The target was a DUF2285 domain-containing protein from Alphaproteobacteria, possibly a single domain of it: MDPENSHPIADVAPSDEHVTDYDRVHFKVYLRMLDAAKEGAAWEEVSSILLGIDPLREPVRAKRAYETHLARARWLAKDGYKDLLAGPA

The starting binder was a nanobody (VHH): QVQLVESGGGVVQPGRSLRLSCAASGFTFHSSYMGWYRQAPGKQRELVASIRGFSGSTNYADSVKGRFTISRDNSKNTMYLQMNSLKPEDTAVYYCAKLPFLSGSGSPTYWGQGTQVTVSS

The predicted pose of the binder on its target:
């Protein structure tokens, strides 16, 4: 069991204007997704390894999770980090 | 439990070819980032070639580019290294490795026991 992931990865990442508790729990996942994109990893590899969804068995679910989480990670890196920096002590 | 078993090493003359195999078990092979490393006597272990899961994207050390080809057969959970135009400088123990998903994450997580390749006249 992964103690950092007591909340399982959702099929769809948040689209809220502010950082959510889900985002805070999965912050490492988002960072790793950004690094993986930079290294040219395929979405299938990312979904399998980072999101725990097998793209061969569940390709639609895996691709949707990948796309929404990557979009969320990019938003956090560009804009959403401001909420993280302003977060509680 | 993760196991990586190399085979195909041997003694060959310069200019000849060898094909190494790595049989993998105990993990999801088709999604894994895999690589071949080698260690010559008195030298540090160095990455020779790597291959990503799914995409099959490859990378090679400059010293082997154009001569070595890494490949994988996901149906057999096996990775290969085709080594052509072998040189004495290629003499080393060759290791199969399961690489970290991200290249900046440090050393490979699992290693095989190694197979000796000796290139001499």
């Amino acid at each position: 069991m992964d103690p950092e992931n007591s909340h399982p990865i959702a099929d769809v990442a948040p689209s809220d204007e502010h950082v959510t508790d889900y985002d805070r729990v999965h912050f490492k996942v988002y960072l790793r997704m950004l690094d993986a994109a930079k290294e040219g990893a395929a979405w299938e590899e990312v979904s399998s390894i980072l999101l725990g969804i097998d793209p061969l068995r569940e390709p639609v679910r895996a691709k949707r999770a990948y796309e929404t989480h990557l979009a969320r990670a990019r938003w956090l890196a560009k804009d959403g980090y401001k909420d993280l920096l302003a977060g509680p002590a | 439990q993760v196991q990586l078993v190399e085979s195909g090493g041997g003694v060959v003359q310069p200019g000849r070819s060898l094909r190494l195999s790595c049989a993998a078990s105990g993990f999801t092979f088709h999604s894994s980032y895999m690589g071949w490393y080698r260690q010559a006597p008195g030298k540090q272990r160095e990455l020779v070639a790597s291959i990503r899961g799914f995409s099959g994207s490859t990378n090679y050390a400059d010293s082997v580019k154009g001569r070595f080809t890494i490949s994988r057969d996901n149906s057999k959970n096996t990775m290969y290294l085709q080594m052509n135009s072998l040189k004495p400088e290629d003499t080393a123990v060759y290791y199969c490795a399961k690489l970290p998903f991200l290249s900046g994450s440090g050393s490979p997580t699992y290693w095989g026991q190694g197979t000796q390749v000796t290139v001499s006249s």

The modelled site comprised helical target residues between R32 and E39 and between E44 and L50, the connecting loop from G40 to A42, and the loop residues P55 and L56. Numbering is sequential along each chain and follows no antibody scheme. Nothing here was measured; all structures and outcomes were computed. Each binder mutant was compared with the baseline, the best design up to that point. Initially this was the starting nanobody, which could not be placed on the target with confidence.

The first mutation was L102D in CDR3, where the leucine had no reliable contacts to report. The mutant was inferior by the score and was set aside. It too lacked a dependable pose, so no contact explained the difference.

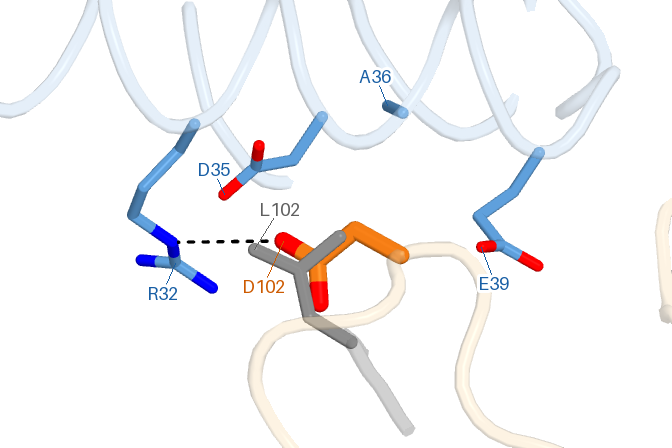
L102D is shown near target R32, D35, A36 and E39, with the old side chain gray, the new one orange and target residues blue. Here and below, any dashes link polar atoms that lie close in one sampled model; the text goes by what most predictions agree on, which may be fewer bonds.

Y33K replaced a CDR1 tyrosine whose partners were likewise unknown. Predicted affinity was far higher, and the mutant became the baseline. The binder now had a defined pose, in which K33 formed a salt bridge with target E39. A flexible, positive side chain probably suited this acidic spot better than a neutral ring.

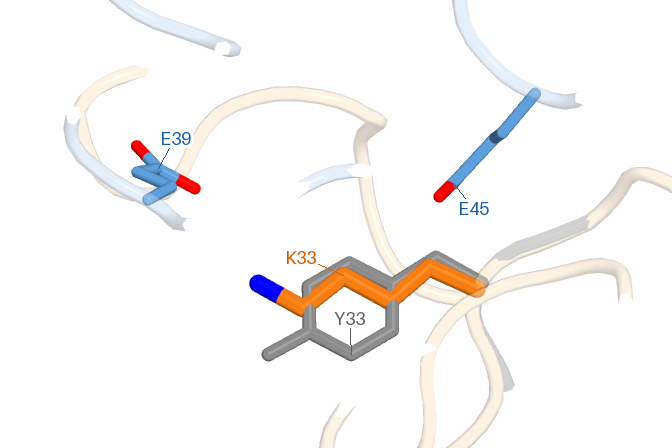
Y33K is shown with target E39 and E45.

S31N altered a CDR1 serine that only grazed target E45, S48 and I49. The mutation was predicted to be beneficial and joined K33 in the baseline. N31 made a hydrogen bond to target S48 and rested against I49, suggesting that the longer polar side chain closed a gap left by serine.

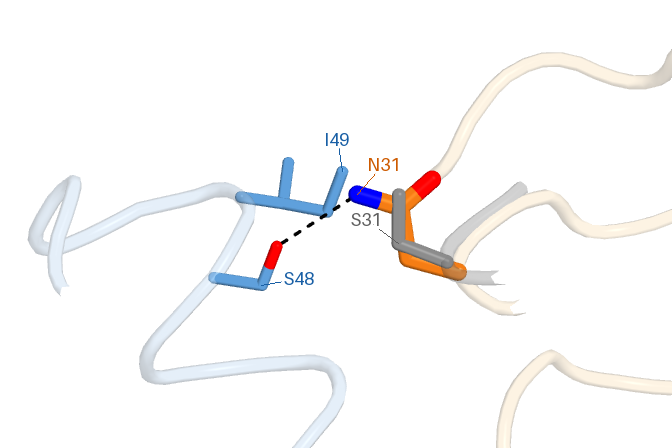
S31N is shown with target S48 and I49.

L102V shortened the CDR3 leucine, which now lay against target R32, D35 and A36. The mutant was predicted to bind more weakly, so leucine stayed. Valine kept the contacts with D35 and A36 but lost R32, probably for lack of reach.

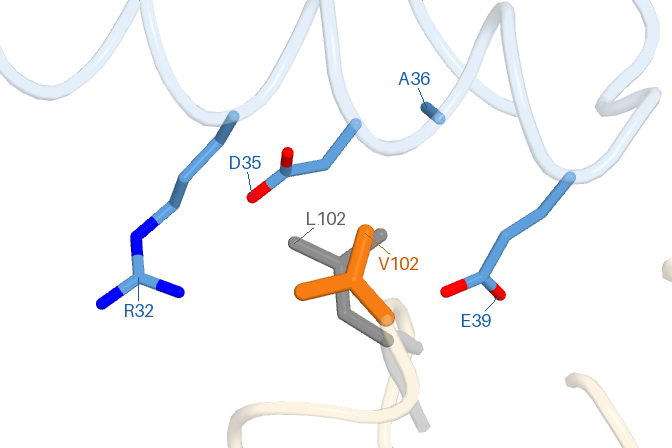
L102V is shown with target R32, D35, A36 and E39.

In CDR2, F54E replaced a ring that lay across target E44, E45, P55 and L56. The mutant was far inferior by the score. Glutamate retained only E45, while binder H30 lost target L56 and binder R52 lost its packing against E45. New contacts, a hydrogen bond from binder S55 to the target G40 backbone and packing of binder F101 against target A41, did not compensate. The likely costs were the missing ring surface and a negative charge beside two target glutamates.

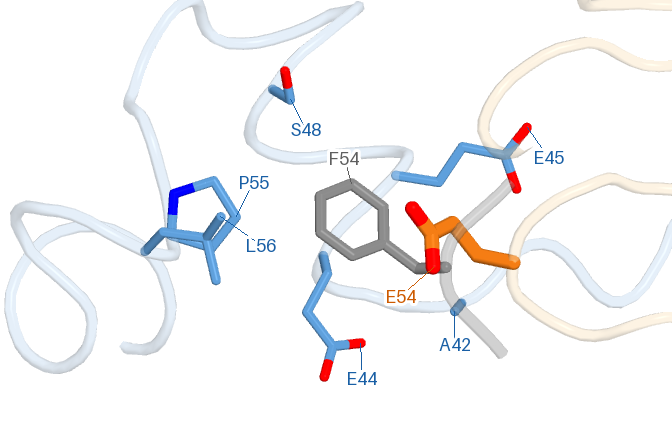
F54E is shown with target E44, E45, P55 and L56.

G53Y added a large side chain to a CDR2 glycine whose backbone was hydrogen-bonded to target E45. Predicted affinity was much lower, and glycine was retained. Tyrosine lay against E45 and binder F101 gained target A41, but the backbone bond disappeared. So did three CDR1 interactions: H30 with target L56, N31 with target S48 and K33 with target E39. The added bulk seemed to have shifted the neighboring loop out of position.

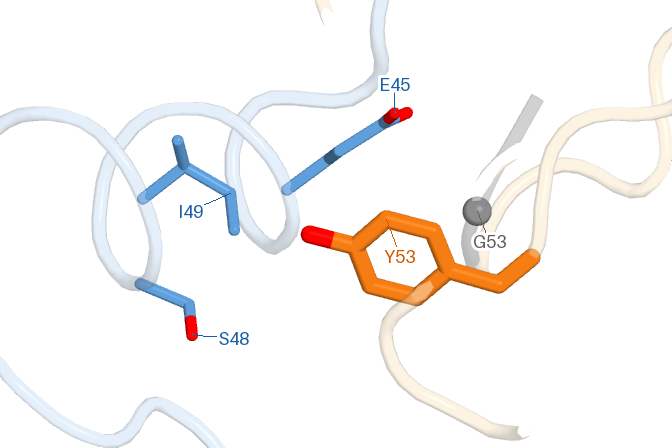
G53Y is shown with target E45, S48 and I49.

S57R lengthened a CDR2 residue that made only glancing contact with target E39 and G40. The mutation was predicted to be neutral, and the baseline was unchanged. Arginine settled against G40 but formed no salt bridge, so its charge apparently added little.

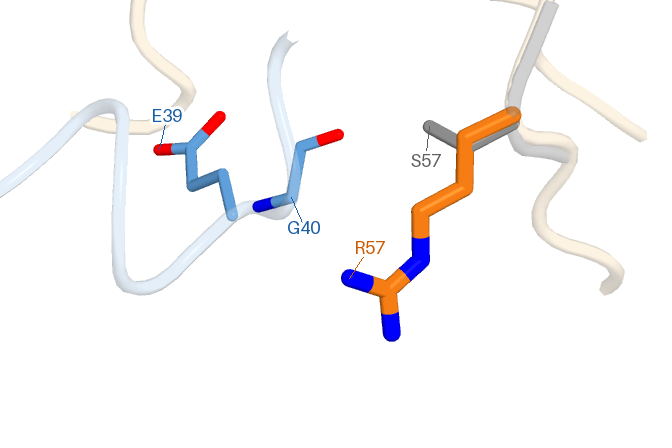
S57R is shown with target E39 and G40.

R52L removed a CDR2 arginine that formed salt bridges with target E39 and E45 and lay against A41 and E45. The mutation was predicted to be strongly deleterious. No reliable pose remained, plausibly because leucine could not pair with either acid, and those pairings had tied the binder to both helices.

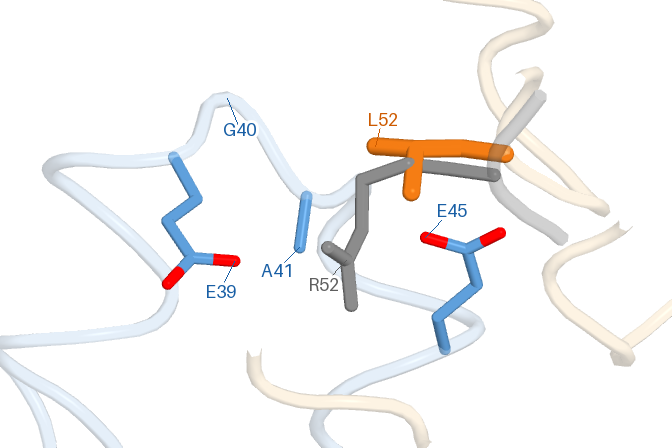
R52L is shown with target E39, G40, A41 and E45.

R52Y put a tyrosine in place of the same arginine, the link between target E39 and E45. This mutant was predicted to bind far more weakly, and R52 stayed. Its placement was also uncertain. Since neither an aliphatic chain nor a ring with a hydroxyl could substitute, the position probably depended on positive charge and reach.

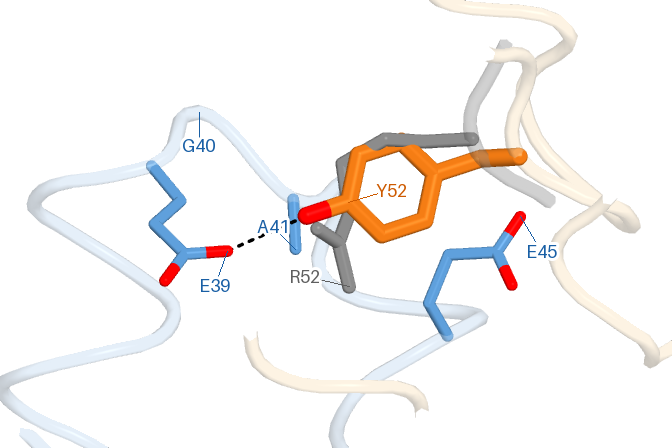
R52Y is shown with target E39, G40, A41 and E45.

S55F enlarged a CDR2 serine that just brushed target A42. The change was expected to hurt greatly and was not kept. The mutant could not be positioned confidently, leaving no contacts to explain the result. One possibility was that serine sat too close to the target's connecting loop to leave room for a ring.

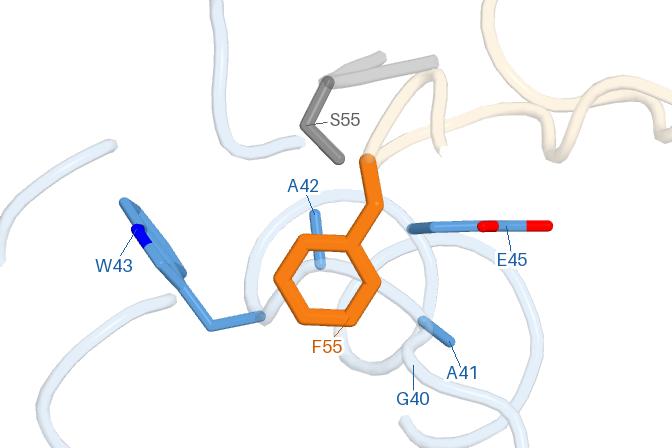
S55F is laid onto the earlier design's pose, beside target G40, A41, A42, W43 and E45.

N31D exchanged an amide for a carboxylate at the CDR1 residue that bonded to target S48 and touched I49. Predicted affinity was about the same, so N31 remained. Aspartate reproduced both interactions, which suggested that size and hydrogen bonding mattered more here than charge.

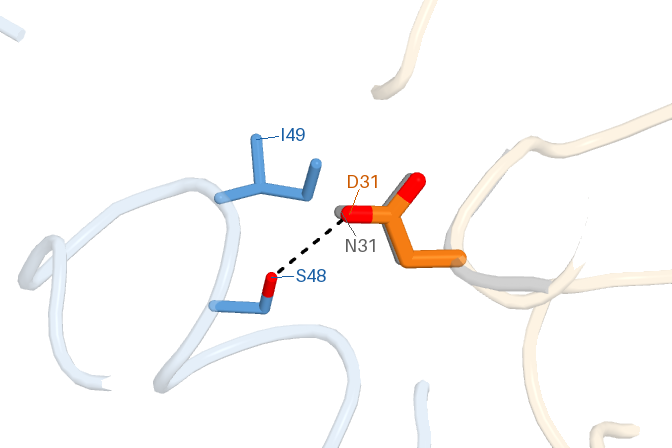
N31D is shown with target S48 and I49.

L102I substituted an isomer for the leucine that contacted target R32, D35 and A36. By the score, the mutant was inferior to the baseline. Like valine, isoleucine kept D35 and A36 and lost R32. Both branch close to the backbone, so shape, as well as length, may have decided whether R32 was reached.

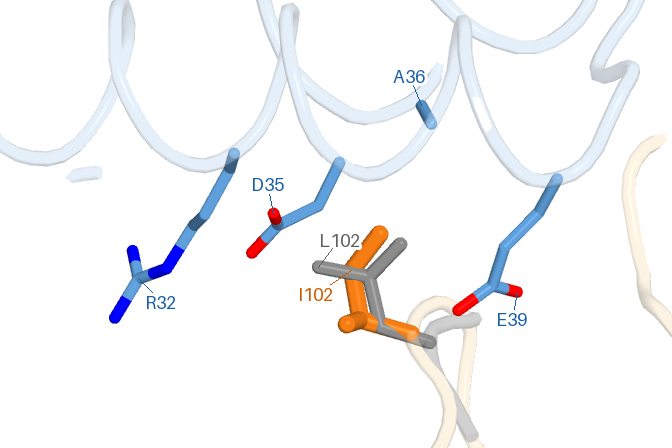
L102I is shown with target R32, D35, A36 and E39.

F54N placed a small, neutral amide where the CDR2 ring met target E44, E45, P55 and L56. Much weaker binding was predicted, and phenylalanine stayed. Asparagine scarcely reached E45, and binder H30 again lost target L56. Because this replacement carried no charge, repulsion alone was unlikely to explain the sensitivity of the position; the shared feature with F54E was loss of the ring.

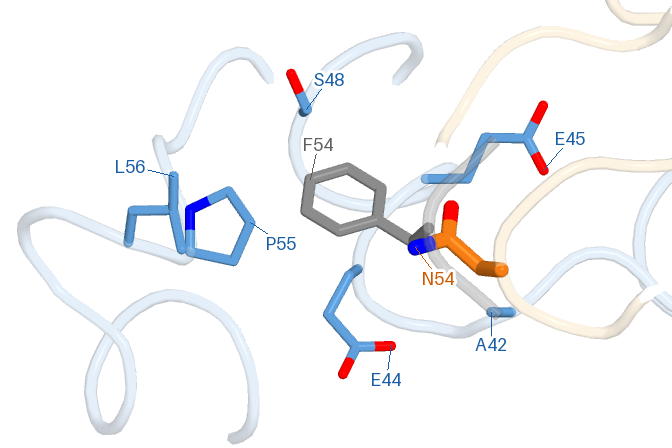
F54N is shown with target E44, E45, P55 and L56.

A double mutant combined S57R with L102D. In the baseline, S57 skimmed target E39 and G40, and L102 rested on target R32, D35 and A36. The pair was superior by the score, and both mutations entered the baseline. D102 lay against target R32 and formed a salt bridge with it. R57 contacted target E39 and G40, hydrogen-bonded to the K38 backbone and made a backbone-to-backbone bond with G40. Binder N31 lost its bond to target S48, and binder S103 lost a backbone hydrogen bond to target E39.

S57R alone had been neutral on the same baseline, so the gain appeared to require D102, although whether D102 also required R57 was not tested. L102D alone had been tried only in the starting nanobody, which may not have held the aspartate near target R32. The value of a mutation thus depended on the sequence around it.

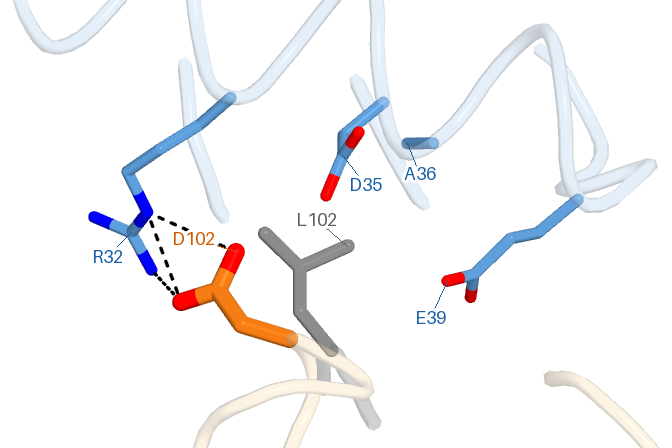
The L102D mutation of the pair is shown with target R32, D35, A36 and E39.

F101M and S103N were made together in CDR3. F101 lay among target A36, E45, V46, I49 and L50, and S103 still had a hydrogen bond to target E39. Predicted affinity was far lower, and neither mutation was kept. The mutant had no trustworthy pose. Removing the ring from a largely hydrophobic patch was a plausible cause, but its effect could not be separated from that of S103N.

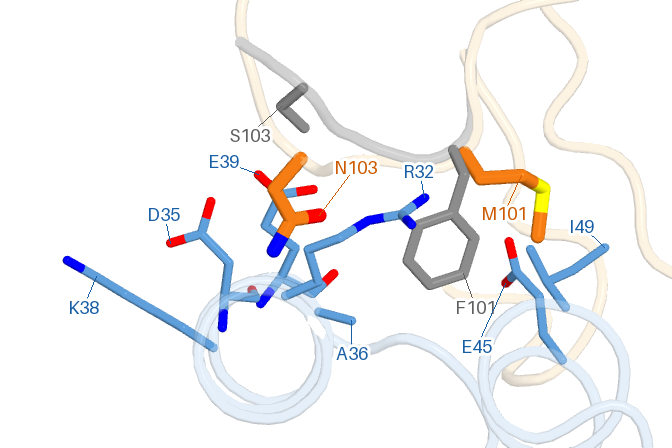
F101M and S103N are laid onto the earlier design's pose, near target A36, E39, E45 and I49.

Another pair, in CDR2, was F54N with G56H. F54 covered target E44, E45, P55 and L56, whereas G56 lightly touched target G40 and A42. The combination was predicted to be highly deleterious, and the baseline stood. No pose could be assigned with confidence. F54N had been very costly alone on the previous baseline and might have accounted for much of the loss, leaving the role of G56H unresolved.

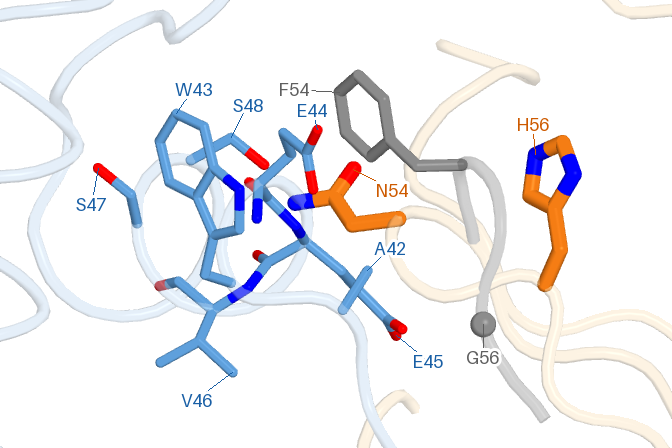
F54N and G56H are laid onto the earlier design's pose, near target A42, E44 and E45.

F101L put a smaller hydrophobic residue in place of the CDR3 ring that contacted target A36, E45, V46, I49 and L50. The mutant was far inferior by the score. Leucine touched the same residues, binder N31 regained its bond to target S48, and binder D102 gained target D35 and A36. However, binder K33 lost its salt bridge to target E39, and binder G53 and R57 lost their hydrogen bonds to target E45 and the K38 backbone, respectively. The ring probably seated the binder in a way that aligned these polar interactions.

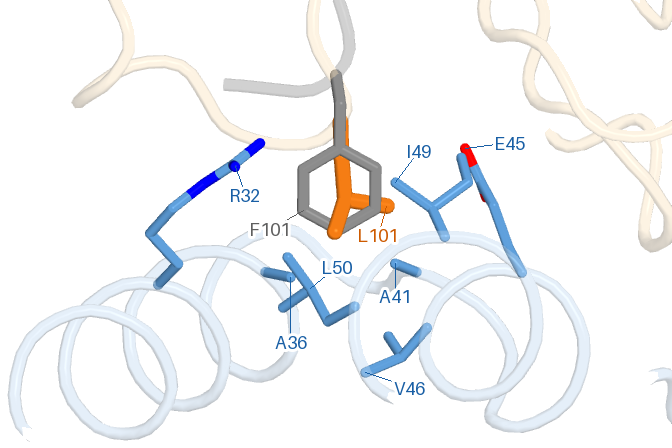
F101L is shown with target A36, E45, V46, I49 and L50.

The best design overall carried S31N, Y33K, S57R and L102D, had a confidently modelled interface and was far superior to the start by the score: QVQLVESGGGVVQPGRSLRLSCAASGFTFHNSKMGWYRQAPGKQRELVASIRGFSGRTNYADSVKGRFTISRDNSKNTMYLQMNSLKPEDTAVYYCAKLPFDSGSGSPTYWGQGTQVTVSS

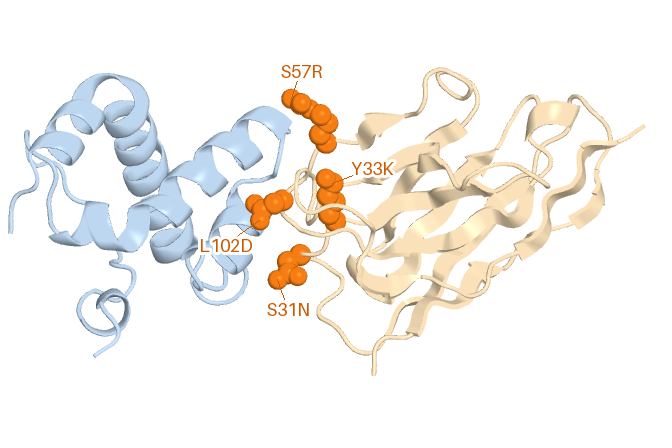
The whole final complex is shown with the target pale blue, the binder pale orange and the side chains that differ from the start as orange spheres.

The predictions favored a binder that complemented the target's charges, with K33 and R52 facing target E39, R52 also reaching target E45, and D102 facing target R32. They favored aromatic rings at two binder positions: F54 against target E44, E45, P55 and L56, and F101 on the patch around target A36, V46, I49 and L50. In supporting roles, binder position 31 accepted asparagine or aspartate beside target I49, H30 touched target L56, S103 bonded to target E39, and R57, in the company of D102, bonded to the target backbone. The predictions disfavored bulky residues at binder positions 53 and 55, uncharged replacements for R52, valine or isoleucine at 102, and loss of either ring, even when a smaller hydrophobic residue touched the same partners.